Designing a minibinder against a cyanobacterial nucleoside phosphorylase domain protein

The target was a nucleoside phosphorylase domain-containing protein from Cyanophyceae: MTPCLVLVPQGAEYQAVQRGLKSSKEVMIPIRAGAAAVTTPGLIEALRESPAMVLILGVCGGLRPNDRVGEVVVYTTCQDEAGQMYSLDQRLFGKLEPSWRRVKGITTAKILSKAQKKQALAARWGVEVVDMEGVPLLRALAGIPVVMVRVISDGGDRDLPDLSQAYDSQGSLRPGALATAMLRNPLGAAHLIQGSLKALKVLAEIAPEILQQLTR

The starting design was a minibinder of 68 residues: SPPISEETISRLADAADELEEYLDPFRKSLGDDDDDDDDEELEEELEAKEEALGILREKIEQYRAANQ

Co-folded model of the target and the binder:
Amino acid sequence: MTPCLVLVPQGAEYQAVQRGLKSSKEVMIPIRAGAAAVTTPGLIEALRESPAMVLILGVCGGLRPNDRVGEVVVYTTCQDEAGQMYSLDQRLFGKLEPSWRRVKGITTAKILSKAQKKQALAARWGVEVVDMEGVPLLRALAGIPVVMVRVISDGGDRDLPDLSQAYDSQGSLRPGALATAMLRNPLGAAHLIQGSLKALKVLAEIAPEILQQLTR
Amino acid sequence: SPPISEETISRLADAADELEEYLDPFRKSLGDDDDDDDDEELEEELEAKEEALGILREKIEQYRAANQ
Repeated sequence: MTPCLVLVPQGAEYQAVQRGLKSSKEVMIPIRAGAAAVTTPGLIEALRESPAMVLILGVCGGLRPNDRVGEVVVYTTCQDEAGQMYSLDQRLFGKLEPSWRRVKGITTAKILSKAQKKQALAARWGVEVVDMEGVPLLRALAGIPVVMVRVISDGGDRDLPDLSQAYDSQGSLRPGALATAMLRNPLGAAHLIQGSLKALKVLAEIAPEILQQLTR
Repeated sequence: SPPISEETISRLADAADELEEYLDPFRKSLGDDDDDDDDEELEEELEAKEEALGILREKIEQYRAANQ
């Protein structure tokens, strides 16, 4: 029986967790971006082993003006853009460091680049952080205890570059369009890069702590 | 379009340098003769990011030259 299945968005987030855990015994799966997360190779097979819990790790965006880059957040709920809400397992997240902020999350299909839109979303639903794959995963994990911890990579009062042209319909990066988008908002681009790197460093540092706390 | 301040351009250039340093260990680890198919997706992603950084640096230099 698998005691804990660890799911992390593929790419930099997965690499950061992998570095933090080093030679962990845990089964880790790099999940695909966005709604495609549920199509991740090996996920269904891992779920057939009836894991005792699932840990989702990654980064997220803040939706409030005073959110701090690098802040560790523990999800209590996550909802979709239609308002359908999914609860995380309180017995699991109750074991985690009490100073880590507990939050209501929302999953969106697109990156939120404008501070005004981030704050409007928070005002409409009372949500505090945004991610791009939480709800699809929680829907697929129904009936399994799930805990989700993320690190804030950008605050709710910060405009980011409009990255809508930087990725194609398959999610592949378009280098020229990305560079152009960054120069259209160079301060926002600098903040995005620096905030993401800071969040990834924190993510690597907390990953082993989370597993230790959950297995106590 | 309003001009970009040198302070802002320098901050973006520094962030790009930080990102390149972060990516460098991953690039070196993929340079080995490992035939694992999982590395193809990671290698393509790293190449696209490195290409974006190169384009960005070129555009920054062009912008600075045009504003001297």

Its two helices lay against a largely nonpolar, helical surface. Helix 1 ran along the target from Pro186 to Leu200, with binder Phe26 reaching target Gln15 and Arg19. Helix 2 covered the target from Leu173 to Leu183. Each design below made replacements in the best binder so far, the incumbent, and was compared with it. All structures and effects on binding were computed, and none was tested by experiment.

1. If edited by R11H+E51M+L56E, the binder was predicted to bind far less strongly. No reliable pose emerged. Binder Arg11 had hydrogen-bonded to target His191 and Gln194, Glu51 had touched target Pro175, and Leu56 had rested on target Met182 and Leu183. A carboxylate against those last two nonpolar side chains was a plausible cost, though not an isolated one.

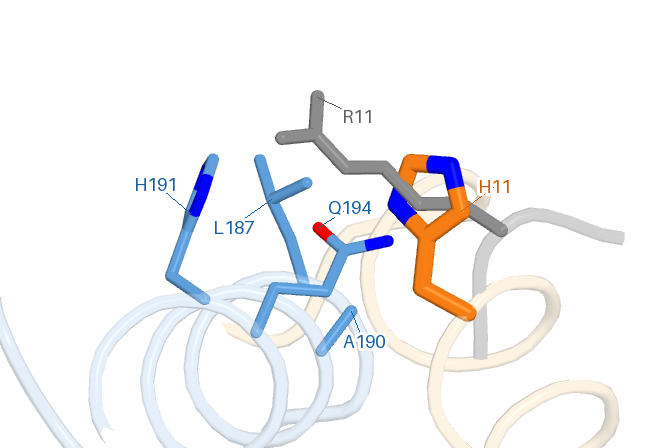
R11H overlaid on the incumbent's pose near target Leu187, Ala190, His191 and Gln194, with the old side chain gray, the new one orange and target residues blue. In every panel, a dashed line is a polar contact in that particular model; the description keeps to bonds found in a majority of the models.

2. The R64N+A65K form was predicted to grip the target far less tightly. Neither position, near the end of helix 2, had made a steady target contact, so the contacts did not explain why the model failed to settle on a pose.

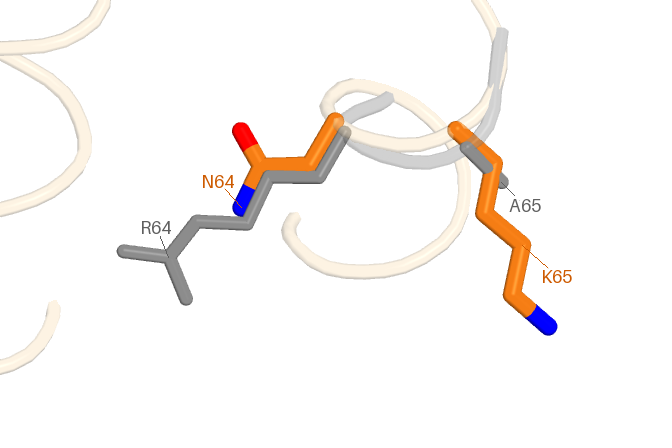
R64N+A65K, with no target residue close enough to draw.

3. Carrying Y22L+A48V, the binder was expected to attach much less firmly. Its placement became uncertain. Binder Tyr22 had covered target Leu197 and Leu200, while Ala48 had met target Leu173. Leucine offers less surface than an aromatic ring and valine favors helices less than alanine, so either could have contributed.

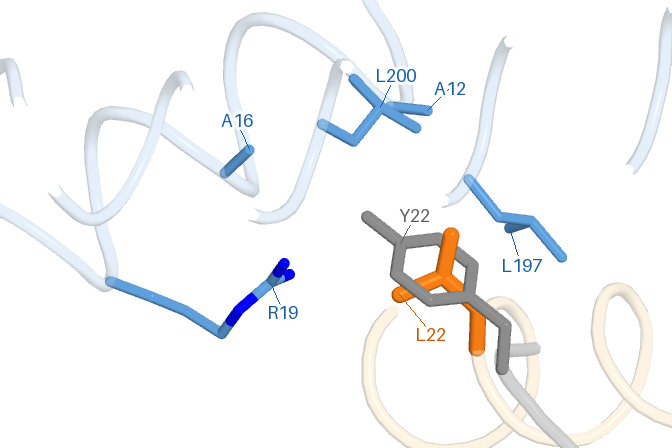
Y22L near target Arg19, Leu197 and Leu200.

4. For the L42I+A48M+K59N variant, predicted binding strength shrank sharply. No dependable pose was found. Binder Leu42 had only grazed target Gln15, whereas Ala48 and Lys59 had lain against target Leu173 and Leu183. Methionine may have crowded the alanine's site, and asparagine lacks the long hydrocarbon stem with which lysine can cover a leucine.

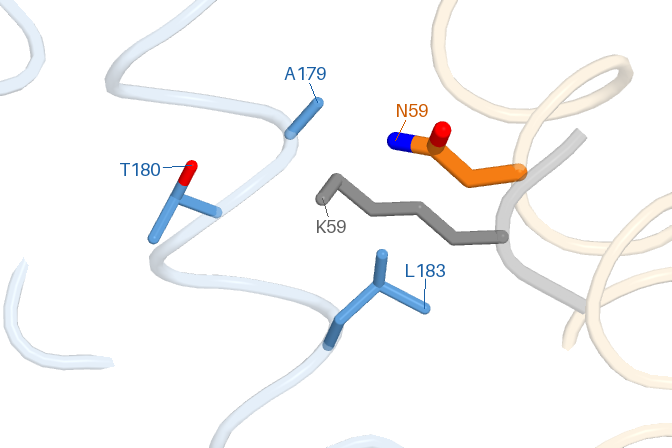
K59N near target Ala179, Thr180 and Leu183.

5. Edited by R11L+F26R+K49Q, the binder was predicted to bind less strongly. Binder Leu11 could not make the arginine's hydrogen bonds, Gln49 only brushed target Leu173, and Tyr22 lost target Leu200. Binder Arg26 gained a hydrogen bond to target Gln15 but put a positive charge close to target Arg19, where the phenyl ring had packed. Repulsion probably added to the lost contacts.

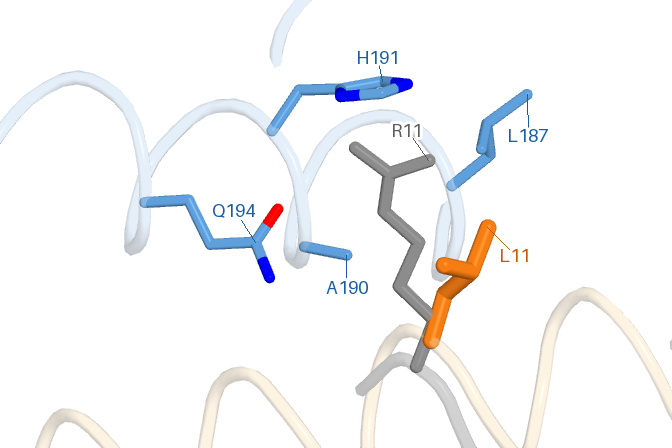
R11L near target Leu187, Ala190, His191 and Gln194.

6. The E18K+L56G form had a far looser predicted grip. It could not be placed with confidence. Binder Glu18 had only skimmed target Gln194 and Leu197, making Leu56 the likelier loss: glycine leaves no side chain to cover target Met182 and Leu183, and tends to loosen a helix.

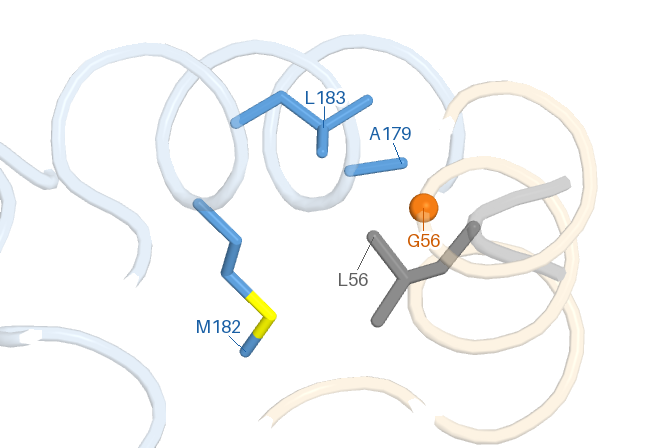
L56G overlaid on the incumbent's pose near target Ala179, Met182 and Leu183.

7. Carrying E6K+A15S+L56V, the binder was expected to attach with about equal firmness. Binder position 6 stayed clear of the target. Ser15 kept the alanine's contacts with target Ala190 and Ile193 and hydrogen-bonded to Gln194. Binder Val56 kept target Met182 and Leu183 and added Ala179. A small residue at 15 and an aliphatic one at 56 thus seemed tolerated, but the starting design remained the incumbent.

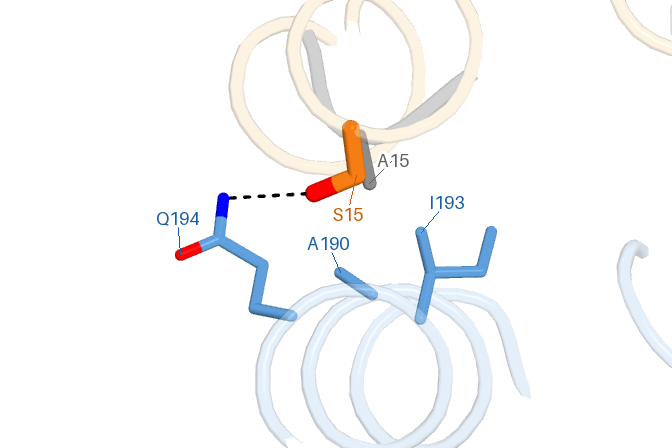
A15S near target Ala190, Ile193 and Gln194.

8. For the R11L+A15H+K59S variant, computed binding strength fell steeply. The pose was unresolved. Binder Ala15 had nestled among target Ala190, Ile193 and Gln194, where a histidine ring might not fit as serine had. The long side chains of binder Arg11 and Lys59 were removed too, so the cause remained open.

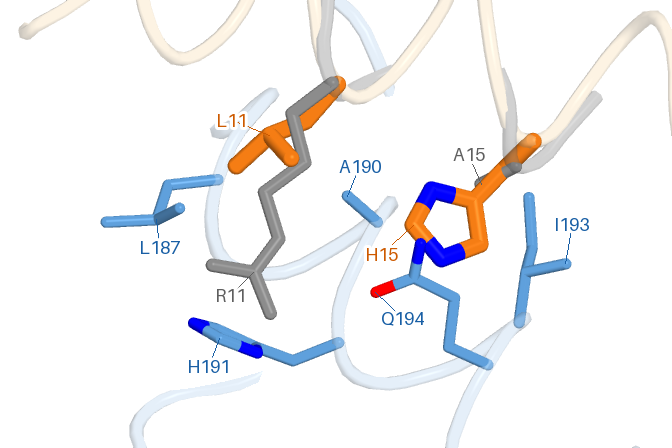
R11L+A15H overlaid on the incumbent's pose near target Ala190, His191, Ile193 and Gln194.

9. If edited by E51N+K59L, the binder was expected to bind far less strongly. No trustworthy pose resulted. Binder Glu51 and Lys59 had touched target Pro175 and Leu183, respectively. Leucine would seem to suit Leu183, but both replacements also removed charges, which may have helped stabilize the binder's own helix.

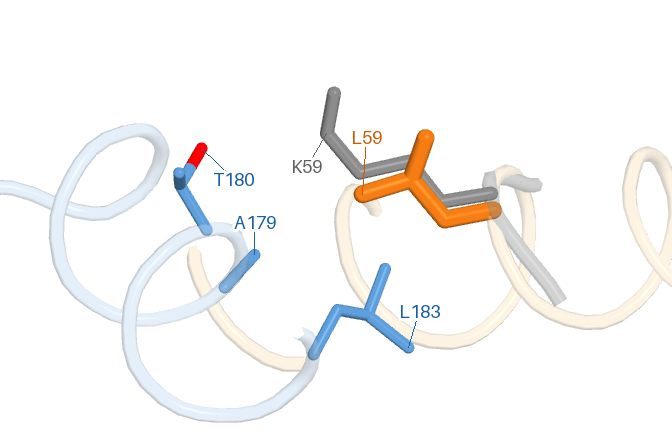
K59L overlaid on the incumbent's pose near target Ala179, Thr180 and Leu183.

10. The R11E+L19R form was predicted to grip less tightly. It docked differently, with binder Glu11 on target Pro175 and binder Arg19 just reaching target Leu183. Binder Leu19 had covered target Ile193 and Leu197, and a charge facing that nonpolar patch may have disfavored the original arrangement.

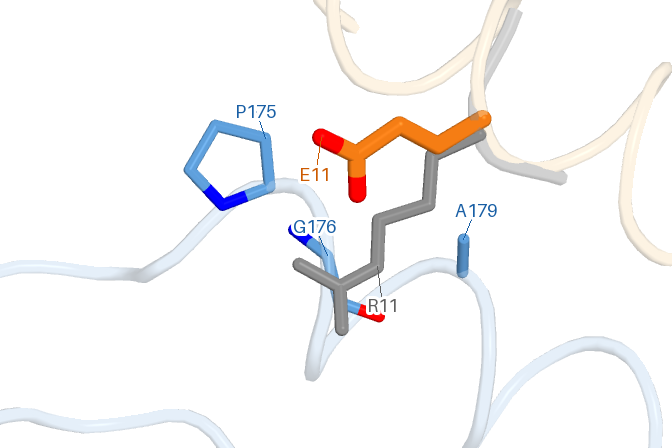
R11E near target Pro175, Gly176 and Ala179, with the incumbent overlaid on the variant's pose.

11. Carrying T8N+L12A, the binder was predicted to attach far less firmly. The model gave no convincing placement. Binder Thr8 had lain on target Pro186 and Leu187, and Leu12 on target Pro186 and Ala189. Both replacements withdrew nonpolar surface, probably weakening the hold around that proline.

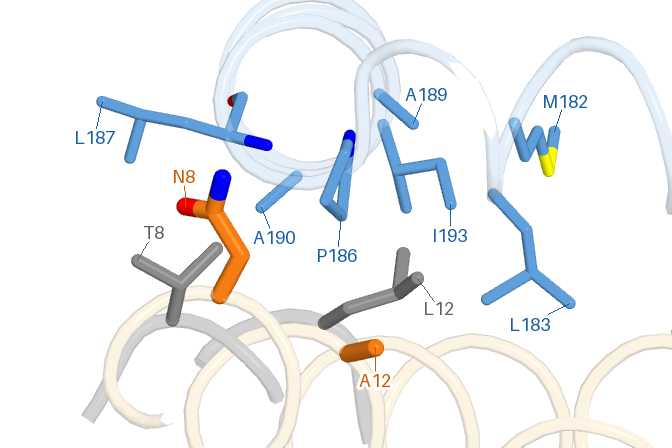
T8N+L12A overlaid on the incumbent's pose near target Pro186, Leu187 and Ala189.

12. For the E51Q+L56F variant, predicted binding strength shrank. Binder Gln51 still touched target Pro175. Phe56 kept target Leu183 but exchanged Met182 for Ala189 and Ile193. Meanwhile binder Leu12 lost target Ala189, and Arg11 lost target Ala190 and its hydrogen bond to His191. The ring appeared to intrude on the territory of helix 1.

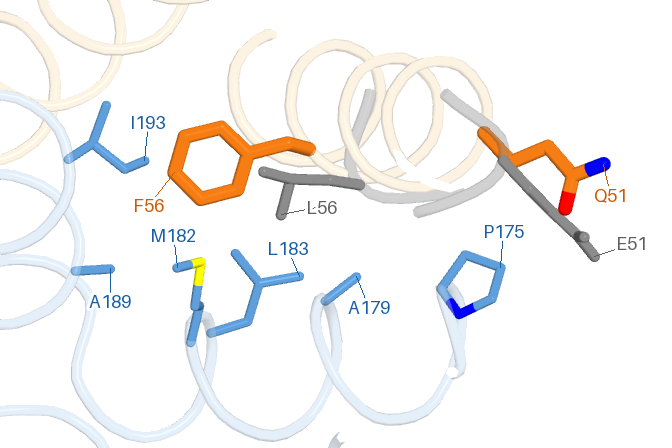
E51Q+L56F near target Pro175, Met182, Leu183, Ala189 and Ile193.

13. Edited by L12M+A15F, the binder was predicted to bind much less strongly. Its position could not be established. Methionine changed the shape of the side chain facing target Pro186 and Ala189, but phenylalanine was the greater departure. Like histidine earlier, it may have been too bulky to lie against target Ala190, Ile193 and Gln194.

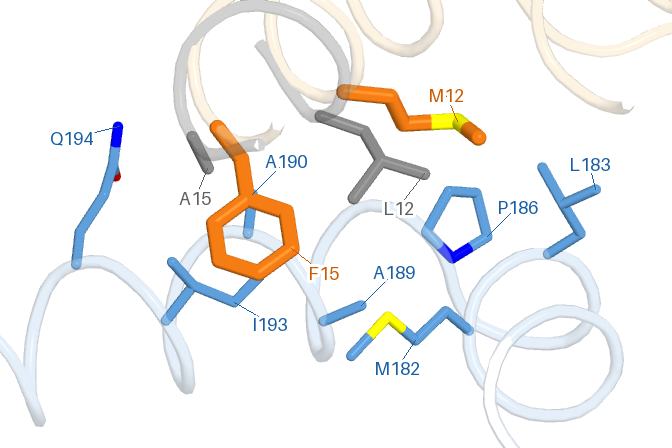
L12M+A15F overlaid on the incumbent's pose near target Pro186, Ala189, Ala190, Ile193 and Gln194.

14. The R11H+K59M form was expected to grip far less tightly. Again there was no reliable pose. Histidine has less reach than the arginine that had bonded to target His191 and Gln194. Methionine preserved a long chain for target Leu183 but no charge, suggesting that length alone might not suffice at binder position 59, although the two effects were not separated.

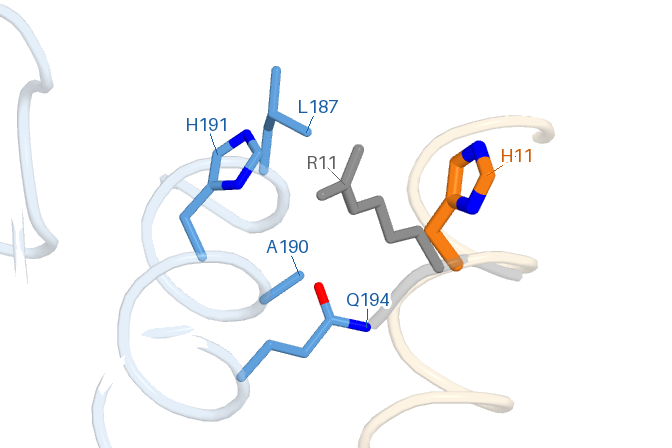
R11H overlaid on the incumbent's pose near target Leu187, Ala190, His191 and Gln194.

15. Carrying A16V+S29E, the binder was predicted to attach more firmly. Neither helix 1 position touched the target steadily, before or after. Binder Leu56 gained target Ala179 while Ile55 lost target Pro175, a small exchange that did not explain the gain. This design became the incumbent.

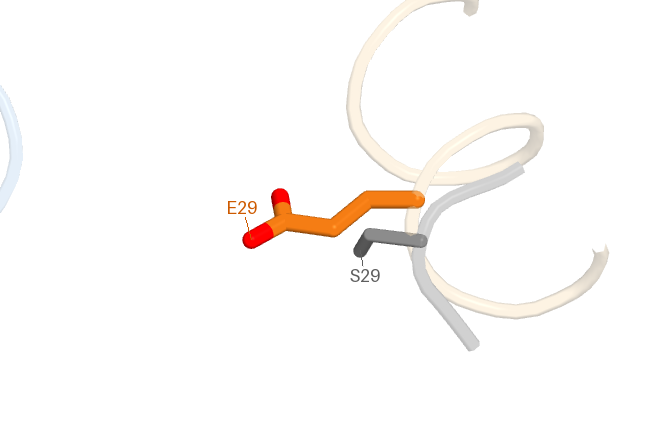
S29E, with no target residue close enough to draw.

16. For the F26Y+E51L variant, computed binding strength declined. Binder Tyr26 kept the ring's contacts and added hydrogen bonds to target Arg19 and the backbone of Gln15. Binder Leu51 still met target Pro175. The contacts offered no explanation, and showed that extra hydrogen bonds need not improve a prediction.

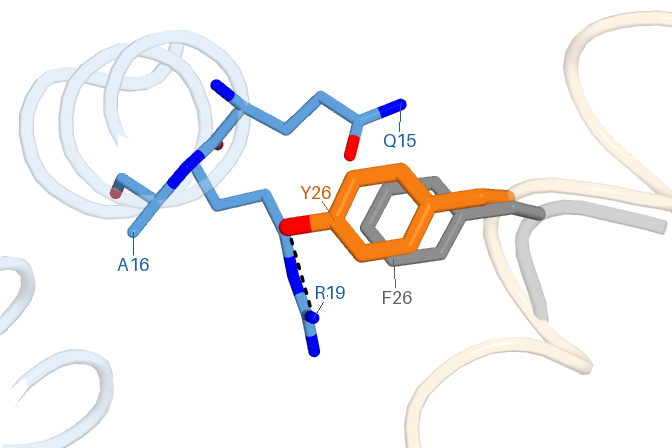
F26Y near target Gln15, Ala16 and Arg19.

17. If edited by K49P+A52L, the binder was predicted to bind more strongly. Binder Ala52 had touched target Pro175 and Leu178, whereas Leu52 spanned Leu178, Ala179 and Met182, plausibly filling this nonpolar patch better. Pro49 gave up the lysine's contact with target Leu173 and, as prolines can, may have bent the helix. Binder Glu18 gained a hydrogen bond to target Gln194 and Glu45 reached target Gln15, while Leu12 and Leu19 lost target Pro186 and Ile193, respectively. Neither replacement could be credited alone, and both passed into the new incumbent.

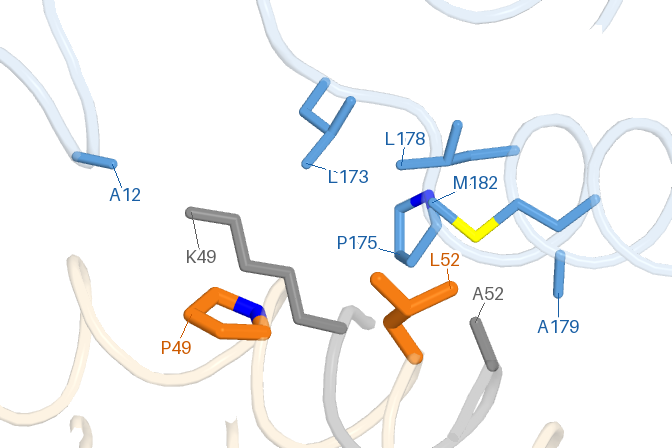
K49P+A52L near target Leu173, Pro175, Leu178, Ala179 and Met182.

18. The R11K+E45D+Q62E form was predicted to grip more tightly. Binder Arg11 had by then only packed against target Leu187, so lysine gave up little in merely brushing Leu187 and Ala190. Binder Asp45 kept the glutamate's contact with target Gln15, added a hydrogen bond to it and touched Gly11. The shorter acid may have fitted this polar edge better, though it was not tested alone. Binder Glu62 stayed off the interface, and Leu12 regained target Pro186. All three replacements were kept.

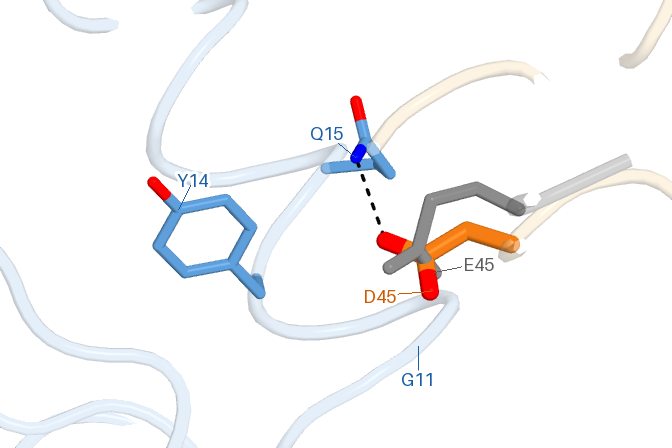
E45D near target Gly11, Tyr14 and Gln15.

The best design overall carried R11K+A16V+S29E+E45D+K49P+A52L+Q62E: SPPISEETISKLADAVDELEEYLDPFRKELGDDDDDDDDEELEEDLEAPEELLGILREKIEEYRAANQ

It was predicted to bind far more strongly than the starting design, with a confidently modelled interface. That interface included a salt bridge from binder Glu29 to target Arg19, which had not been seen when S29E first entered.

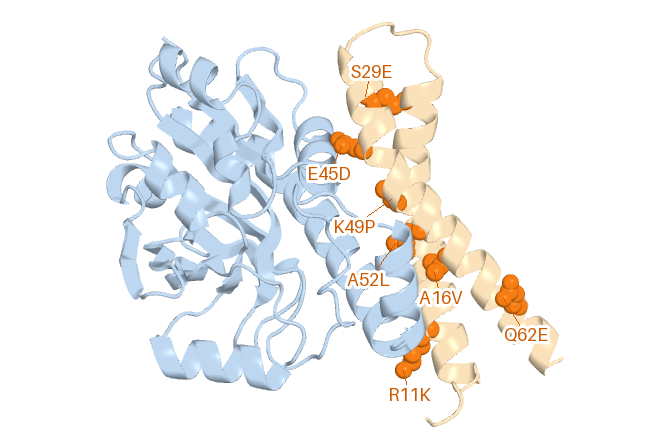
The final complex, with the target pale blue, the binder pale orange and side chains that differ from the start as orange spheres.

The predictions favored a binder that covered the target's nonpolar helices with closely fitting side chains. On helix 1, this meant Thr8 and Leu12 around target Pro186, a small residue at 15 against target Ala190 and Ile193, and Leu19 and Tyr22 over target Leu197. On helix 2, it meant a small residue at 48 beside target Leu173, leucine at 52, and leucine or valine at 56, the last two covering the target from Leu178 to Leu183. At the rim, the favored design kept Phe26, Glu51 and Lys59, and used binder Glu18, Glu29 and Asp45 as partners for target Gln194, Arg19 and Gln15, respectively.

The predictions disfavored designs with rings at binder position 15, with glycine, charge or an aromatic ring at 56, with arginine at 19, or with a positive charge beside target Arg19. Because every replacement came with others, these preferences remained inferences from combinations.